Q: The target is threonylcarbamoyl-AMP synthase from Gammaproteobacteria: MQSTLLRRAAHVLLKGGVIAYPTEGVYGLGCLPDYHESVQHILNLKGRSQSAGLILIAPDSDQLLDWIAPTKTELKRLNSNTDHPMTWLVTAHEHTPGWLTGGRNTLAVRVTRHPIAAALCREAGSPLVSTSANRSGRPPARTALQARRWLGSELDTVVAGPLSDAPGPSEIRMAQDNRVIRAAAGTISR

The starting minibinder is: MELSDNKLDVMEMILEAGYIYEEYKTKGTPKKEFIDQMEEVAPMIEDKLEKIEEEEDDDDDDDDD

Here is the predicted structure of the unmutated complex.
């Protein structure tokens, strides 16, 4: 049953669809990064400026190489084994669109170990855009039911599954120098 | 057999109901909250079943005769 549903979700993504799916800490909204209109739909749904940029998730760094041009240091950090989900700002590939980077020279990327998120990327053969599944100013969905209730009219499908053990959205760091950009959810940052 | 998107949606909602039950059993969800969630899922499934019926009725309205 689940593998059939994951292939269906990958097929939706390959046609430019927008989905909700579980991640480590919250449900995410996703589409393939190739589809500018789908990315814009996600930004409109969230009331979010293109200048904020978006995260790409992938099961490994190889799937990200069309979108990033990492230095050796950045690649080592991107591939490092962390004790919590980590998003890295990595040097963007020259051709990566500004609507993914927010007009910056880095792209936010995460190697995900969440089994469903990773399987979606593998089935689609592509990294996924990933942002929290919420409308502007609202808390992100933590269940498929919440995602359907709050966002379902804007989505092509919702993938059901449990979250992993992260308390919320991931930490963000600069891959070149390890500088913290955003603290992990649930951490004491003051 | 090829499944329509609406049939696949029903399968996904059944899987979701299973996750709601697991959370109730493992995380101390109050019984009332669990029942409320199941009551919300049921009409979503019903709406999809109605769409499935419409698909099958449309297929049966072939005017080749």

A: Every structure and every effect on binding here is computed rather than measured.

Q: Does L8K/D9N/E12Y improve binding to the target?

A: No, it makes predicted binding far worse, so the starting design remains the running best. On the binder's first helix, Leu8 rests against target Leu5 and Arg8, Asp9 forms a salt bridge with that arginine, and Glu12 hydrogen-bonds to the backbone of target Ala160. The variant cannot be placed reliably. Adding a positive charge and removing an acid near arginine may hurt, as may losing the hydrogen bond.

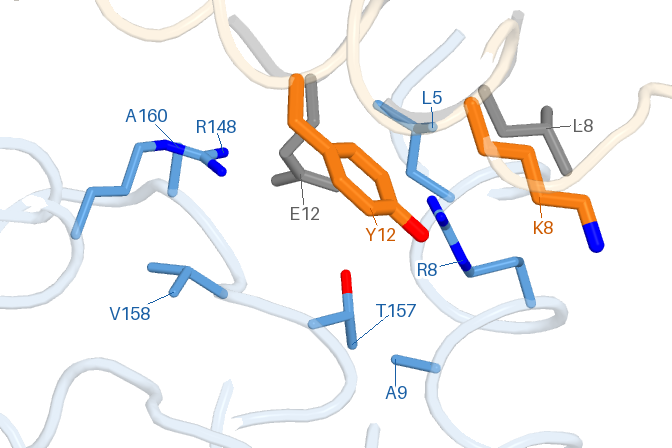
E12Y and L8K are overlaid on the earlier pose near target Leu5, Arg8 and Ala160, with old side chains gray, new ones orange and target residues blue. Here and below, any dashes link polar atoms that lie close in one sampled model; the text counts only contacts that most of the models share.

Q: Describe how the L8W/M44F/D64E variant binds compared with the running best.

A: It is predicted to bind more tightly and becomes the running best. Binder Trp8 keeps leucine's contacts and adds target Thr4. On the second helix, Phe44 touches target Leu145 and Arg148, as methionine does, and also reaches Arg149. The broad rings plausibly cover more surface, though neither change is tested alone. Binder position 64, in a loop, makes no lasting contact either way.

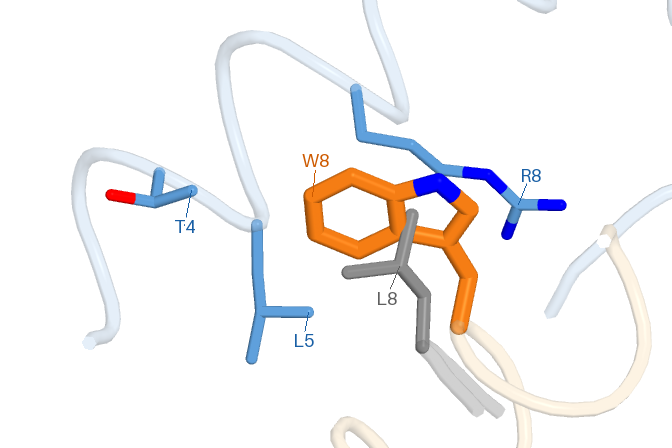
L8W is shown with target Thr4, Leu5 and Arg8.

Q: How would L15T/E16N/E40I change the interaction?

A: It would be expected to weaken it greatly, so it is dropped. Binder Leu15 lies against target Gln2 and Leu5. Binder Glu16 pairs with target Arg148 and hydrogen-bonds to the Leu145 backbone, while binder Glu40 pairs with target Arg149. No dependable pose emerges, perhaps because two acids facing arginines disappear along with part of a hydrophobic contact.

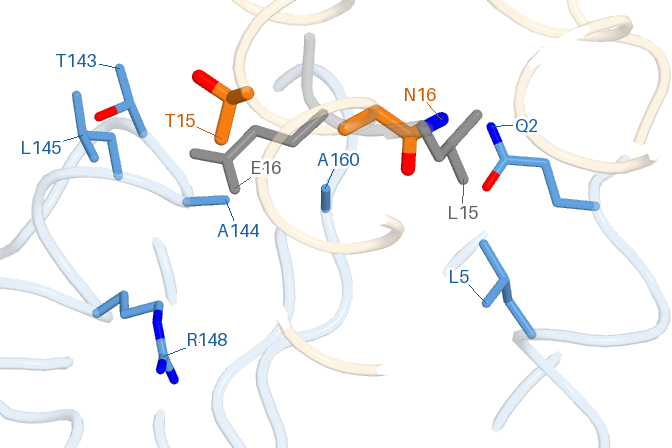
E16N and L15T appear with target Gln2, Leu5, Leu145 and Arg148.

Q: Does M13L/F44G improve binding?

A: No, modelled binding is much worse, and the running best stands. Binder Met13 touches target Arg148, and Phe44 covers target Leu145, Arg148 and Arg149. The variant's placement is uncertain, but glycine has no side chain to cover that patch and tends to destabilize helices, making it the likelier cause.

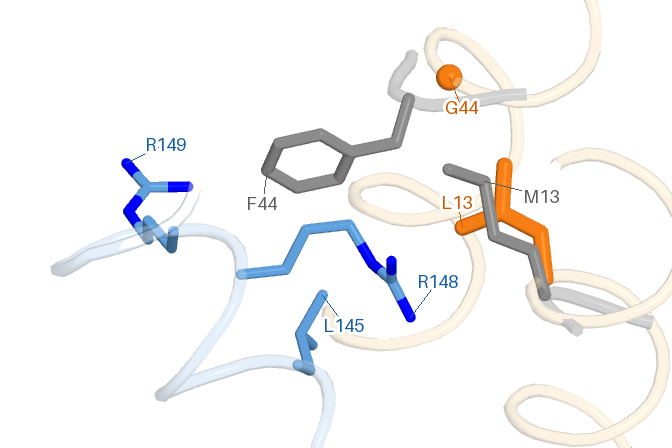
F44G and M13L are drawn with target Leu145, Arg148 and Arg149.

Q: How does M13L/I14L/P43A bind compared with the running best?

A: Far more tightly, by prediction, and all three changes carry forward. Binder Leu13 keeps methionine's contact with target Arg148, which further implicates glycine in the previous design. Binder positions 14 and 43 have no stable target contact before or after. Elsewhere, binder Leu15 gains target Ala160, while binder Glu12 and Glu16 lose some packing. These contacts don't explain so large a gain; replacing proline may steady the second helix.

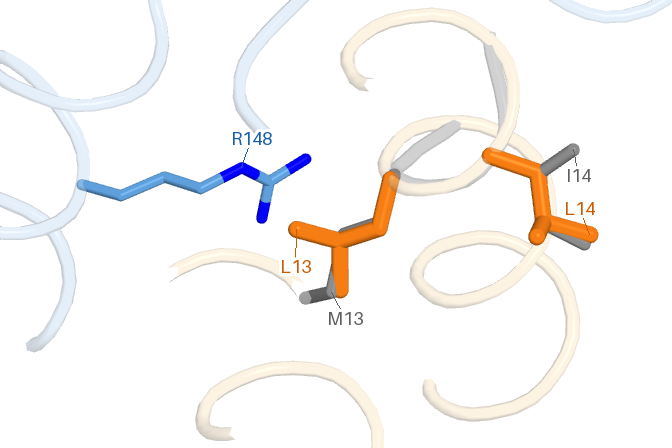
M13L and I14L are shown with target Arg148.

Q: How would D5K/M11L/T29I change the interaction?

A: It likely wouldn't change predicted binding, so the running best stays. Binder position 5 trades a salt bridge with target Arg8 for contact with target Asp156. Binder Leu11 retains target Leu5 but loses methionine's contact with target Met1, and binder loop position 29 stays uninvolved. The gains and losses may cancel.

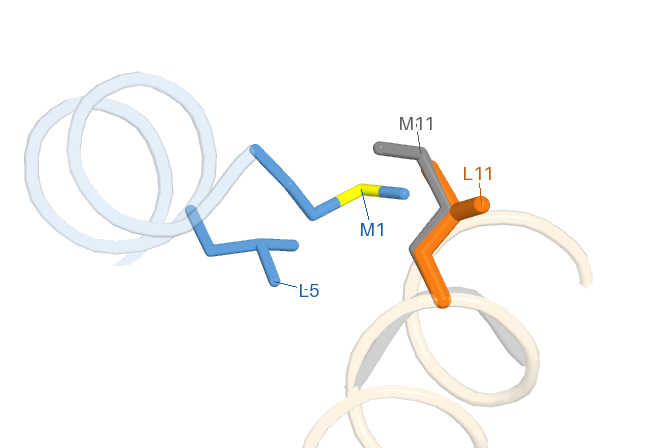
M11L appears beside target Met1 and Leu5.

Q: Does D9Q/L13Y/E16L improve binding?

A: No, computed binding is far worse, and the changes are discarded. Binder Asp9 only grazes the target, but Leu13 and Glu16 both meet target Arg148. With no trustworthy pose, the cause is an inference: leucine removes a negative charge near that arginine, and tyrosine may crowd it.

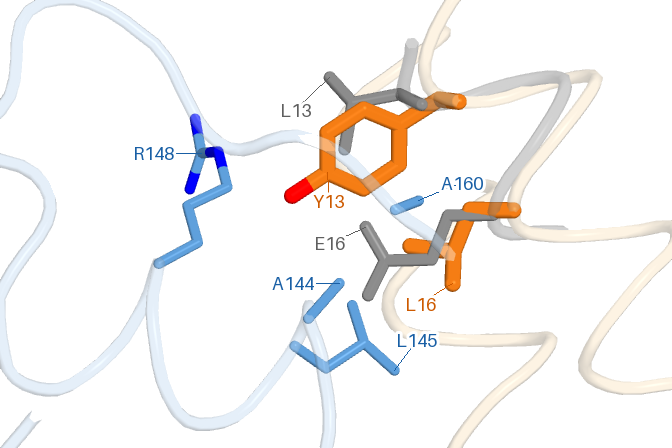
E16L and L13Y are shown with target Ala144, Leu145, Arg148 and Ala160.

Q: Describe how W8Y/Y19M/F44R binds compared with the running best.

A: It is predicted to bind much more weakly and is set aside. Binder Trp8 covers target Thr4, Leu5 and Arg8. Binder Tyr19 hydrogen-bonds to target Gln2 and lies along target Ala160, Gly161 and Pro162. The new contacts are unresolved, but methionine lacks tyrosine's ring and hydroxyl, and arginine in place of binder Phe44 could repel target Arg148.

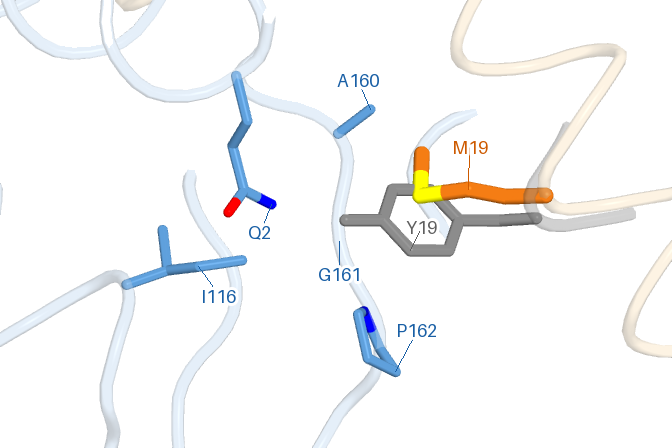
Y19M is overlaid on the earlier pose near target Gln2, Ala160, Gly161 and Pro162.

Q: How would D5K/M11L/E23A change the interaction?

A: It would strengthen it, according to the prediction, giving a new running best. Again binder Lys5 meets target Asp156 instead of Arg8, and Leu11 keeps target Leu5. Those changes are neutral alongside T29I, so the difference points to adding E23A or retaining Thr29. Binder position 23 has no persistent contact in either form, so contacts don't explain it, though alanine may favor the helix.

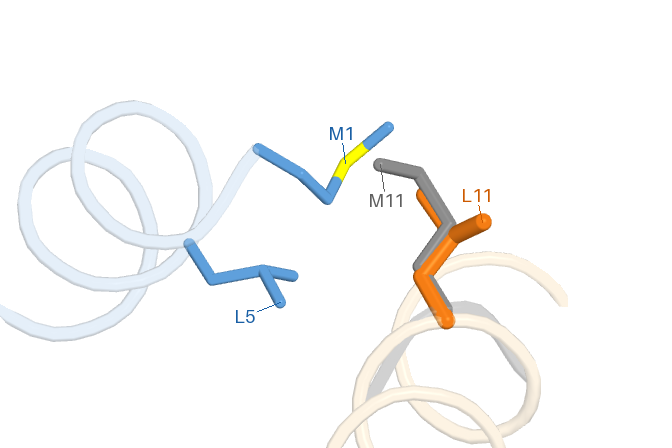
M11L is drawn with target Met1 and Leu5.

Q: Does L13I/E16D improve binding?

A: Yes, predicted binding improves, and this becomes the running best. Binder Ile13 touches target Arg148 as leucine does. The shorter Asp16 gives up glutamate's salt bridge with that arginine, its backbone hydrogen bond and its packing against target Ala144 and Leu145, touching target Ala160 instead. The contacts don't account for the gain, but they suggest that this salt bridge is dispensable. The retained negative charge may still matter.

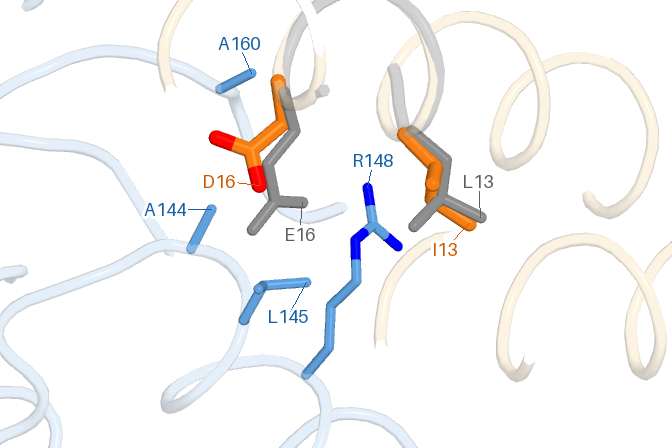
E16D and L13I appear with target Ala144, Leu145, Arg148 and Ala160.

Q: How does E12Y/D16I bind compared with the running best?

A: Far more weakly in the prediction, so neither change is kept. Binder Glu12 touches target Leu5 and hydrogen-bonds to the backbone of target Ala160, a residue that binder Asp16 also meets. The variant has no convincing placement. Bulky, uncharged side chains may fit poorly where these acids sit. Both designs containing E12Y fare badly, though neither isolates it.

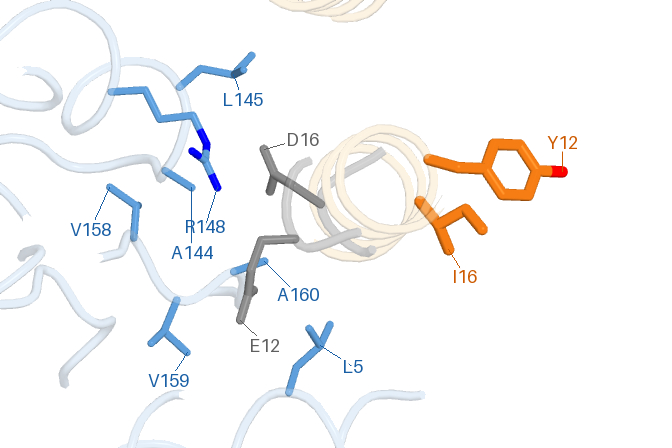
E12Y and D16I are overlaid on the earlier pose near target Leu5, Arg148 and Ala160.

Q: How would I13Q/L15N/Q37W change the interaction?

A: It would sharply weaken the modelled interaction, leaving the running best in place. Binder Ile13 touches target Arg148, Leu15 sits among target Gln2, Leu5 and Ala160, and Gln37 meets target Leu145. The new arrangement is uncertain. Polar amides probably replace the two hydrophobic side chains poorly, and tryptophan may be too large at position 37.

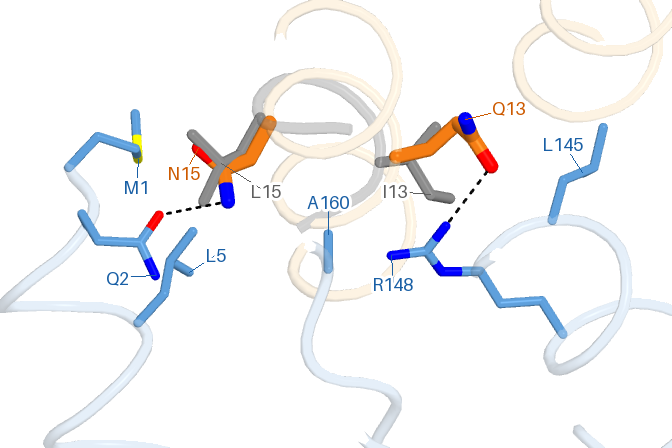
L15N and I13Q are shown with target Gln2, Leu5, Arg148 and Ala160.

Q: Does K5L/D9Y/I13D improve binding?

A: No, it is predicted to make binding far worse and is dropped. Binder Lys5 meets target Asp156, Asp9 brushes target Arg148 and Thr157, and Ile13 leans on that arginine. No reliable pose results. Leucine removes a complementary charge, and tyrosine adds bulk. Aspartate might seem suited to arginine, but position 13 may instead need nonpolar contact with its hydrocarbon stem.

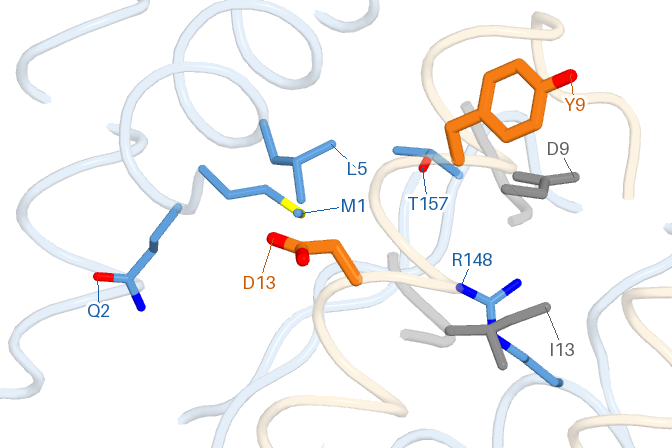
D9Y and I13D are overlaid on the earlier pose near target Arg148 and Thr157.

Q: Describe how W8F/L11I/Y19A binds compared with the running best.

A: Its computed binding is much weaker, so the running best holds. Binder Trp8 and Leu11 both touch target Leu5, and Tyr19 spans target Ala160 to Pro162. The variant's contacts cannot be assigned, but alanine removes tyrosine's ring and its hydrogen bond to target Gln2, phenylalanine offers less surface than tryptophan, and isoleucine branches differently from leucine. Any of these could contribute.

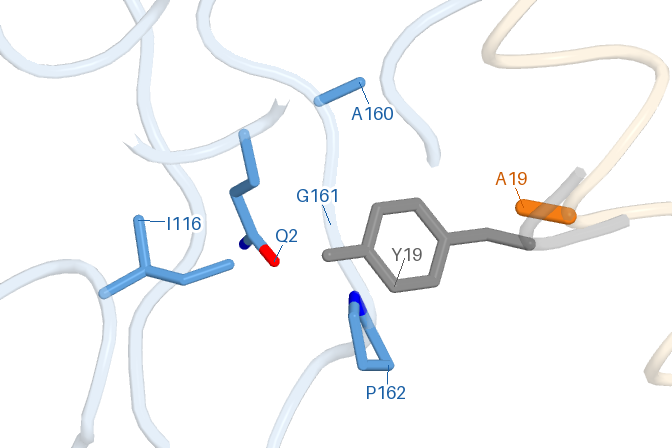
Y19A appears with target Gln2, Ala160, Gly161 and Pro162.

Q: How would K5Y/L15V/D16S change the interaction?

A: It would be expected to weaken it greatly, and it is not adopted. Binder Lys5 contacts target Asp156, while Leu15 and Asp16 both touch target Ala160. The variant settles into no clear pose. Valine may fall short of leucine's contacts, and the other changes remove potentially useful charges.

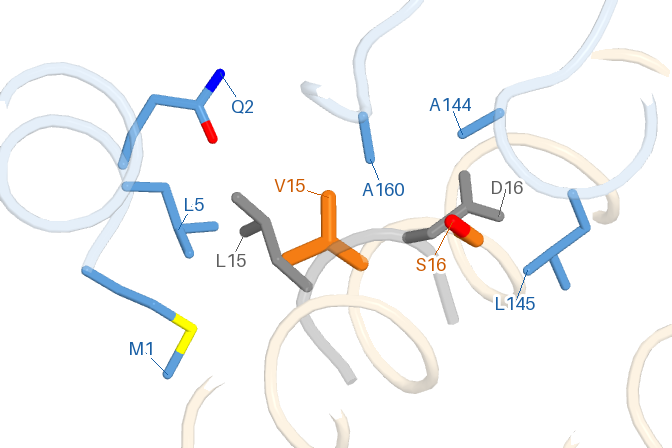
L15V and D16S are drawn with target Gln2, Leu5, Leu145 and Ala160.

Q: Which design is best overall?

A: The one carrying D5K/L8W/M11L/M13I/I14L/E16D/E23A/P43A/M44F/D64E, which has a confidently modelled interface and far better predicted binding than the start: MELSKNKWDVLEILLDAGYIYEAYKTKGTPKKEFIDQMEEVAAFIEDKLEKIEEEEDDDDDDDED

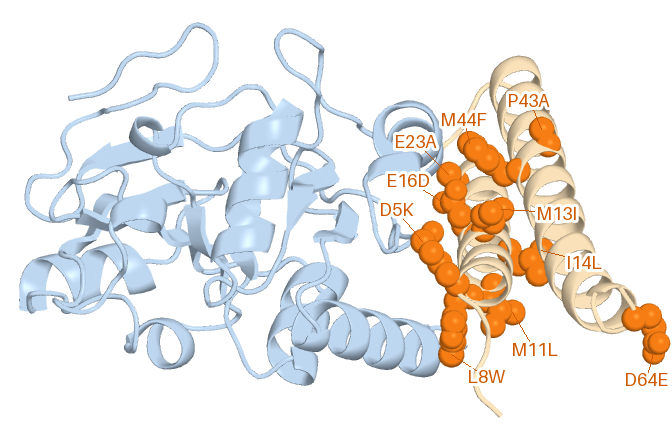
The final complex shows the target in pale blue, the binder in pale orange and side chains that differ from the start as orange spheres.

Q: What does this target want from a binder?

A: The predictions favor hydrophobic cover on two patches. Around target Leu5, that means a large aromatic at binder position 8 and leucines at 11 and 15. Around target Leu145 and Arg148, it means an aliphatic side chain at binder position 13 and phenylalanine at 44, supported by Ile20, Gln37 and Val41.

They also favor keeping binder Tyr19 along target Ala160 to Pro162, Glu12 at the backbone of target Ala160, Glu40 opposite target Arg149, and an acid at binder position 16. Helix-friendly residues outside the interface may help too.

Designs fare poorly in the predictions when they strip the interface rings, put polar residues at binder positions 13 or 15, shorten Leu15, or replace those acids with uncharged side chains. Because the changes come in groups, each single-position preference remains an inference.